# Tuning a nanobody against a Manduca sexta lipid-binding domain

The target is a lipocalin/cytosolic fatty-acid binding domain-containing protein from the moth Manduca sexta.

Target sequence: MAFLGKEYKLVKHENYDEFLKSLGLPNERVQEMLKNDETEKLVKNGDTYTFYYNSPSDKREVTFTPGLEFVEFVEEGEPIKSTYTIDGNTVHQVSSGSDRVANFTREYDGDNLVVTMTCDKWDGVARAYYKA

Starting nanobody: QVQLQESGGGLVQAGGSLRLSCAASGNVSSIKVTGWYRQAPGKERELVAGISSGGITYYADSVKGRFTISRDNAKNTVYLQMNSLKPEDTAVYYCAVNVNRDTLDLNAIDYWGQGTQVTVSS

Here is the predicted structure of the unmutated complex.
């Protein structure tokens, strides 16, 4: 998988503010996330995978086993349950909170990464575009 | 390095209570999340409860309303108060700590305790 170990930097996003609001986040938090200058990298270690997220405000890592649900503690709100799956050059993520479900589809194509984001409480689609 | 020592297990009648303790030592300031897992004979180890360094808690559906996780920062100790115990709660209970992640995934735990037996008689 050629995308493993590559650092992808956020270039632009579409409808991301609407997506974040659909998650029920406070407006102040939404504005902070809209300003993020972030990178992400996916690394494989045996049967597990780790996303490394870096932004000016924080560094974070999320480790998963494909297909196995796990618990994520977020800075605000109740913990969420997430499941990641990998299919070729696509990584699917389903994250469930108390009353809503968000889906993230990462499509890797060489040095390009496009993340498509939806929420069951919102009828739109958001996208984030990354370049390695 | 983090070292974990569980205590508080034992034998109790159904409907009774126990309080488990997980005392952490070493580089305790690096701890991001602590969880309690349990493993009954012939079953897979499962997450029971978790607490983040910020105090956010998680409970498995099977224990909600009966179990409470809490933390005493002065003692670097996380507790699991188990009330209204059922025979189905019989298991070895393990403390688990992550220092690199805000998550609890069975296959991605940085440090485990050795476990403490809880036996609930009918």
């Amino acid at each position: 998988m050629a995308f493993l170990g590559k650092e992808y930097k956020l270039v632009k996003h579409e409808n991301y503010d609407e997506f974040l609001k659909s998650l029920g986040l406070p407006n102040e938090r939404v504005q902070e996330m809209l300003k993020n200058d972030e990178t992400e990298k996916l690394v494989k270690n045996g049967d597990t995978y780790t996303f490394y997220y870096n932004s000016p405000s924080d560094k974070r890592e999320v480790t998963f086993t494909p297909g196995l649900e796990f618990v994520e503690f977020v800075e605000e709100g109740e913990p969420i349950k997430s499941t990641y799956t990998i299919d070729g050059n696509t990584v699917h993520q389903v994250s469930s909170g108390s009353d809503r479900v968000a889906n993230f589809t990462r499509e890797y194509d060489g040095d390009n990464l496009v993340v498509t984001m939806t929420c069951d409480k919102w009828d739109g689609v958001a996208r984030a575009y990354y370049k390695a | 390095q983090v070292q974990l020592q569980e205590s508080g297990g034992g034998l109790v009648q159904a409907g009774g209570s126990l309080r488990l303790s997980c005392a952490a030592s070493g580089n305790v300031s690096s701890i991001k999340v602590t969880g309690w897992y349990r493993q009954a004979p012939g079953k897979e180890r499962e997450l029971v409860a978790g607490i983040s360094s910020g105090g956010i808690t998680y409970y498995a559906d099977s224990v909600k309303g009966r179990f409470t996780i809490s933390r005493d920062n002065a003692k670097n100790t996380v507790y699991l108060q188990m009330n209204s115990l059922k025979p189905e709660d019989t298991a070895v209970y393990y403390c688990a700590v992550n220092v690199n992640r805000d998550t609890l995934d069975l296959n991605a735990i940085d440090y485990w305790g050795q476990g403490t037996q809880v036996t609930v008689s009918s």

The site is a patch of strands and loops, mainly from target E61 to K81, with acidic, polar and hydrophobic side chains. The binder meets it through its three CDR loops and one framework residue. Numbering is sequential along each chain, not by an antibody scheme.

All structures and effects described here are unverified predictions from a structural model. Each step alters the best design so far, called the reference.

## 1. S52R + R101K

Binder S52, in CDR2, rests on target F73, while R101, in CDR3, forms a salt bridge with target E61. If you make both changes, predicted binding goes down.

R52 still meets F73, but K101 leaves E61 for target T63. Losing the bridge may outweigh the contacts gained by binder T103 and D105, although R52 could also be responsible. The starting design remains the reference.

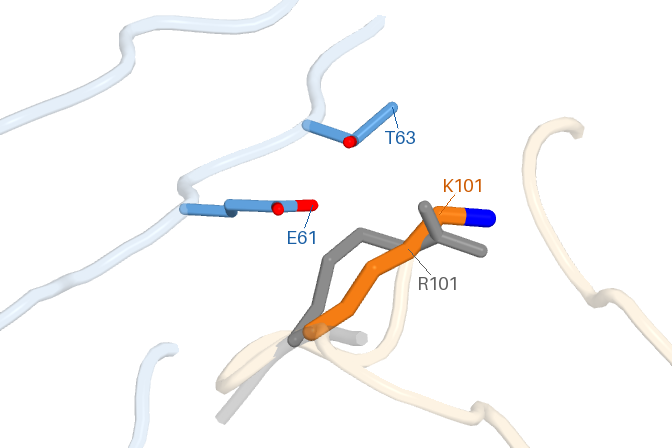
R101K near target E61 and T63, with the old side chain gray, the new one orange and target residues blue. These views use one predicted model apiece and draw its polar contacts as dashes; the discussion ignores those that don't recur across predictions.

## 2. D105N

Binder D105, in CDR3, lies against target F70. With D105N, the binder is predicted to grip better.

N105 keeps that contact and adds a hydrogen bond to the backbone of target T63. An amide can donate a hydrogen bond where a carboxylate cannot, which likely explains the gain. This becomes the reference.

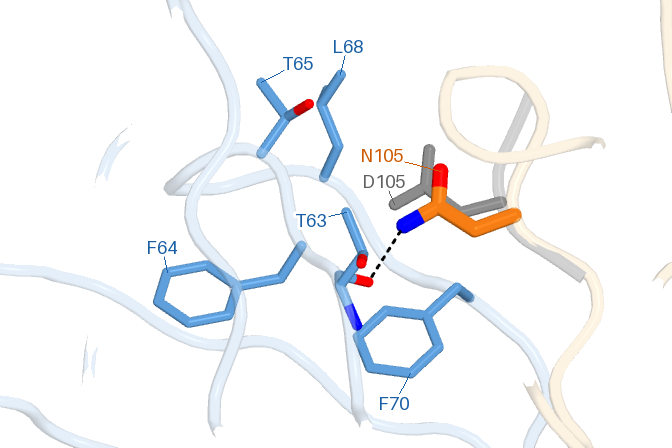
D105N among target T63, F64, T65, L68 and F70.

## 3. S52N

Binder S52 touches target F73. The version carrying S52N roughly matches the reference in modelled binding.

Asparagine meets the same ring and apparently adds nothing useful, so serine stays.

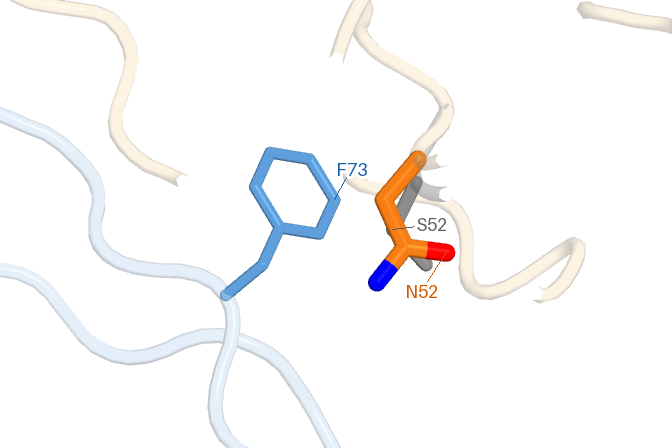
S52N beside target F73.

## 4. S52T + N100Y + R101F + D102E

Binder S52 contacts target F73. In CDR3, N100 and R101 meet target E61, and D102 forms a backbone-to-backbone hydrogen bond with F73. The predicted outcome is a large loss of affinity.

T52 and E102 preserve their contacts, but Y100 finds no stable partner, and F101 lies against target R60 and E61 without a salt bridge. Binder T103 and A108 lose packing, though T103 and N107 gain other contacts. Removing charge beside E61 plausibly contributes, but no single change can be blamed. None is kept.

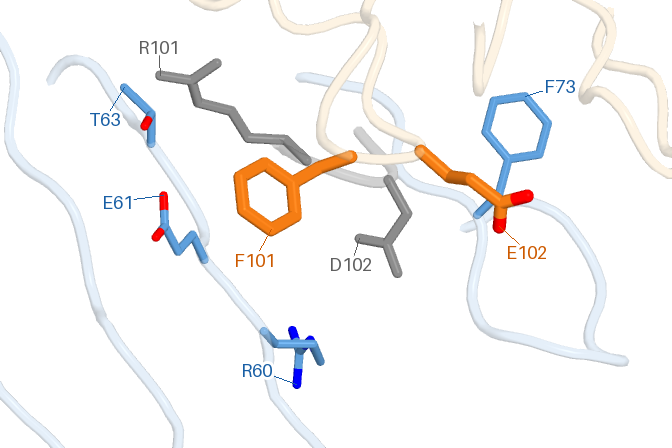
R101F and D102E with target R60, E61, T63 and F73.

## 5. G50S + D102A + T103V + N105Q

Binder G50, in CDR2, grazes target F73, and D102 bonds to its backbone. T103 rests on target F70 and E72, and N105 engages target T63 and F70. According to the model, these changes likely diminish binding greatly.

No reliable bound arrangement emerges, so contacts cannot explain the result. The reference stands.

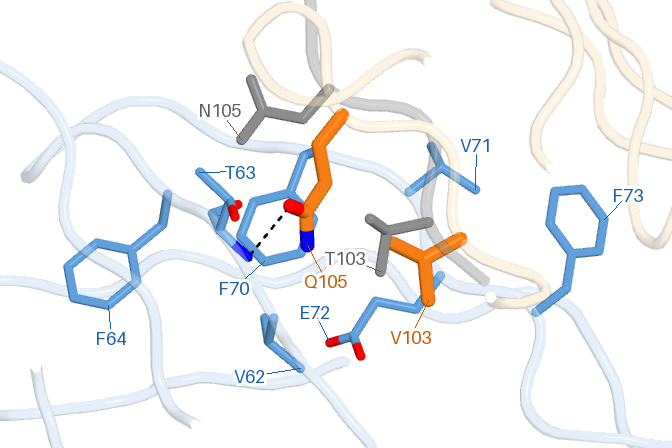
N105Q and T103V near target T63, F70 and E72.

## 6. D102N + A108P

Binder D102 bonds to the backbone of target F73, and A108, later in CDR3, touches target T63. Make these changes and computed binding drops sharply.

Both contacts survive, and N102 even adds packing against F73, so the contacts do not explain the loss. Proline might strain the loop, but it is not tested alone. Both changes are discarded.

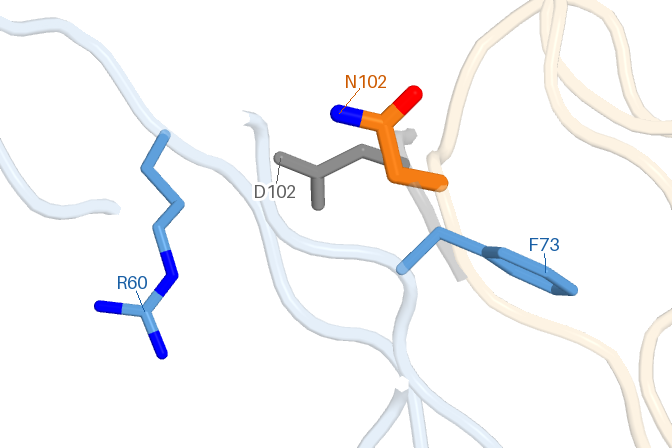
D102N with target R60 and F73.

## 7. N100R + T103S

Binder N100 sits against target E61, and T103 against target F70 and E72. With this pair, the binder is expected to hold the target more tightly.

S103 keeps both contacts, while R100 only brushes E61. Longer-range attraction between arginine and glutamate may help, though the smaller serine could matter too. Both changes enter the reference.

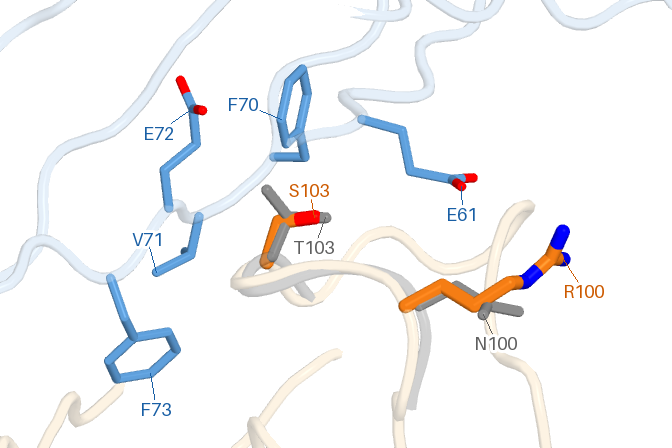
T103S and N100R with target E61, F70 and E72.

## 8. G50E + S52G + D102P + L104G

Binder G50 and S52 adjoin target F73, and D102 bonds to its backbone. L104, in CDR3, leans on F73 and pairs with the backbone of target V71. This variant falls far short of the reference in predicted binding.

The model cannot place it with confidence. Proline lacks a backbone NH and glycine has no side chain to pack, so CDR3 may lose its footing. The reference is unchanged.

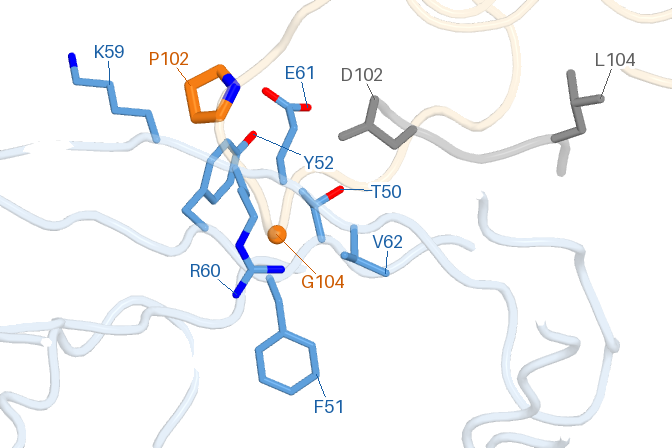
D102P and L104G laid onto the earlier design's pose, with target Y52, R60, E61 and V62 among the residues drawn.

## 9. D102V + L104W

Binder D102 and L104 make backbone hydrogen bonds to target F73 and V71, respectively. The model suggests that these changes weaken binding severely.

W104 keeps its bond and its packing on F73, but the binder shifts. V102 loses its bond and merely skims target E61, binder I56 leaves F73, and binder R101 loses its salt bridge. The bulky tryptophan may force this movement, although valine could contribute. Neither is kept.

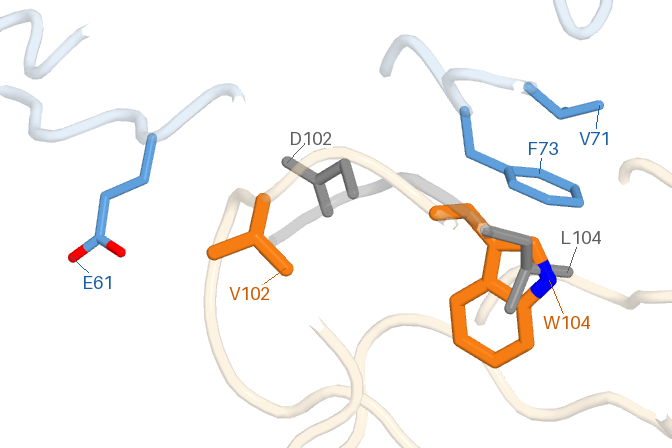
L104W and D102V with target E61, V71 and F73.

## 10. V28T + V99T

Binder V28, in CDR1, and V99, in CDR3, have no lasting contact with the target. The prediction is essentially no change in affinity.

Neither threonine engages the target either, which probably explains why these similarly sized replacements matter little. The reference keeps both valines.

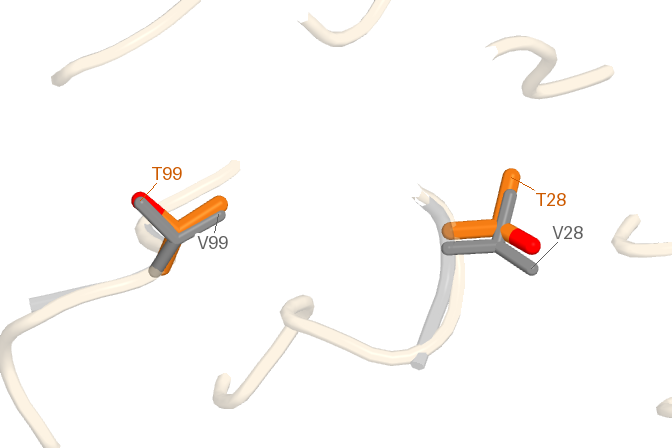
V28T and V99T, with no target residue close enough to draw.

## 11. N98D + V99T + D102R + L106V

Of these binder CDR3 residues, only D102 consistently contacts the target, through its backbone bond with F73. Making all four changes raises predicted binding.

R102 retains the bond, V106 just reaches target L68, and D98 and T99 have no stable target partner. Replacing a negative charge with a positive one at 102 may suit the acidic surroundings, or the changes may settle the loop. The credit cannot be divided, and all four join the reference.

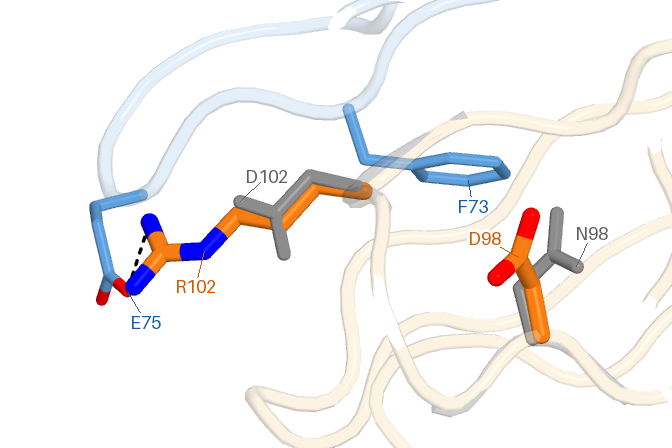
D102R and N98D with target F73 and E75.

## 12. R100Y

In the new reference, binder R100 lies against target E61 and forms a salt bridge with it. With R100Y, the modelled grip weakens.

Tyrosine maintains the packing but cannot pair charges. Because this change stands alone, it is good evidence that positive charge helps here. Arginine stays.

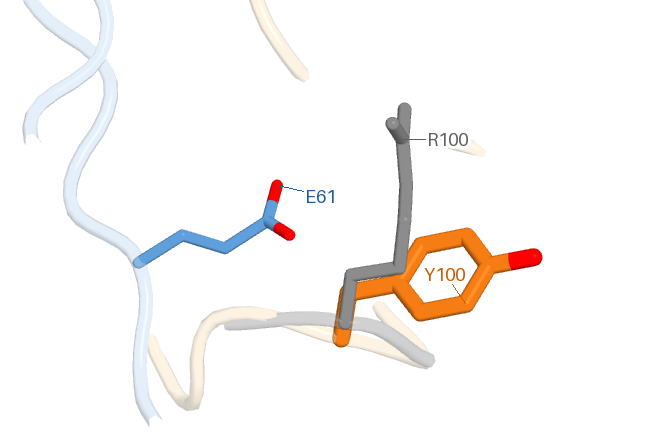
R100Y beside target E61.

## 13. L104Y

Binder L104 presses on target F73 and bonds to the backbone of target V71. Carrying L104Y, the binder is predicted to underperform the reference by a wide margin.

Both contacts persist, so they do not account for the drop. Together with the tryptophan in step 9, this suggests that a large aromatic side chain fits poorly here. Leucine is retained.

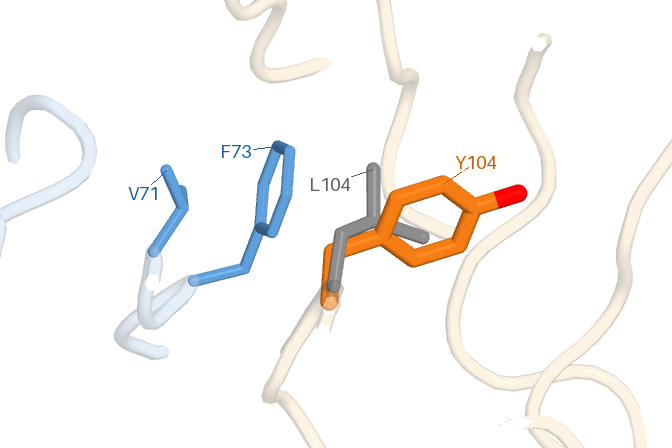
L104Y with target V71 and F73.

## 14. I51M + R100Y

Binder I51, in CDR2, makes glancing contact with target F73, while R100 pairs with target E61. The computed result is a loss of affinity.

M51 remains peripheral, and Y100 again touches E61 without a salt bridge. Step 12 suggests that R100Y is enough to explain the decline. Neither change is carried forward.

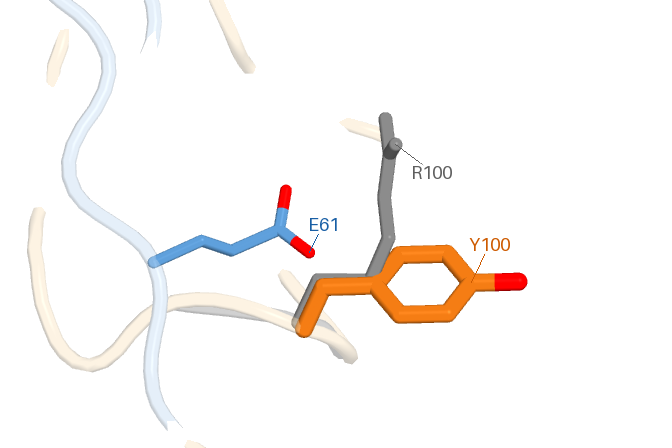
R100Y next to target E61.

## 15. R101L + R102Y

Binder R101 forms a salt bridge with target E61 and a hydrogen bond with target T63, while R102 bonds to the backbone of target F73. By the model's account, this pair likely diminishes binding.

Y102 preserves the backbone bond, but L101 keeps only packing against E61, and binder R100 loses its own packing there. The lost polar interactions are a plausible cause, though removing the charge at 102 may contribute. The reference stands.

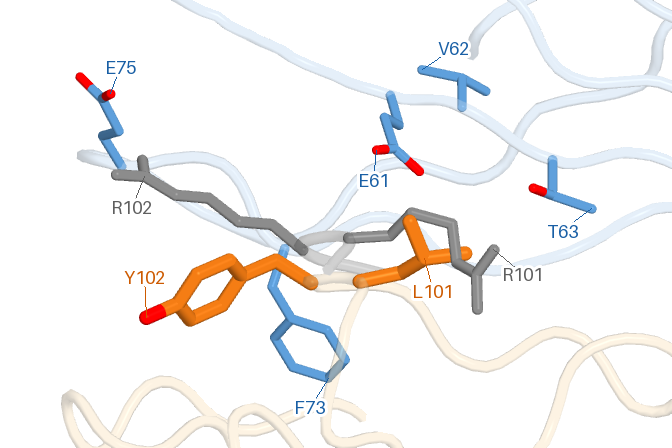
R101L and R102Y with target E61, T63, F73 and E75.

## The final design and what the target wants

The best design comes from step 11 and carries N98D + V99T + N100R + D102R + T103S + D105N + L106V. It is predicted to bind far better than the starting nanobody, with a confidently modelled interface.

Final sequence: QVQLQESGGGLVQAGGSLRLSCAASGNVSSIKVTGWYRQAPGKERELVAGISSGGITYYADSVKGRFTISRDNAKNTVYLQMNSLKPEDTAVYYCAVDTRRRSLNVNAIDYWGQGTQVTVSS

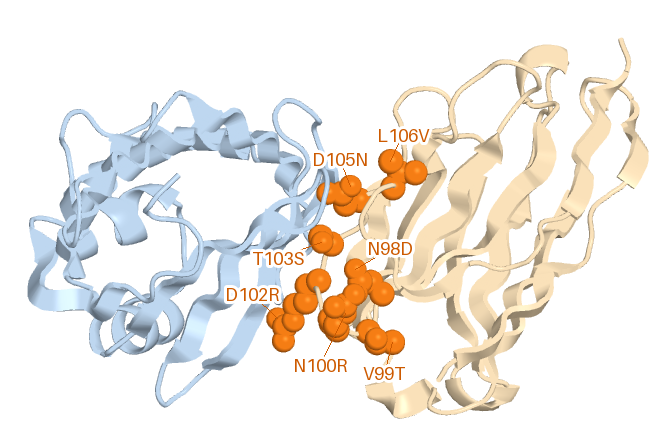
The final complex, with the target pale blue, the binder pale orange and side chains that differ from the start as orange spheres.

The predictions favor a CDR3 whose positions 102 and 104 pair with the backbone of target F73 and V71. Around that anchor, they favor arginines at binder 100 and 101 facing target E61, leucine at 104 against F73, and asparagine at 105 to bond with the backbone of target T63. Arginine at 102 and serine at 103 fit, although neither is tested alone.

Binder V33, L47, S52, I56 and Y58 cover the hydrophobic patch around target V71, F73 and P79, with serine or asparagine acceptable at 52. Binder N107 and A108 meet target T65 and T63.

The predictions argue against replacing either E61-facing arginine with an aromatic or hydrophobic residue, and against a large ring at 104. More tentatively, they also disfavor proline at 102 or 108 and glycine at 104, which may disturb the shape of the binding loop.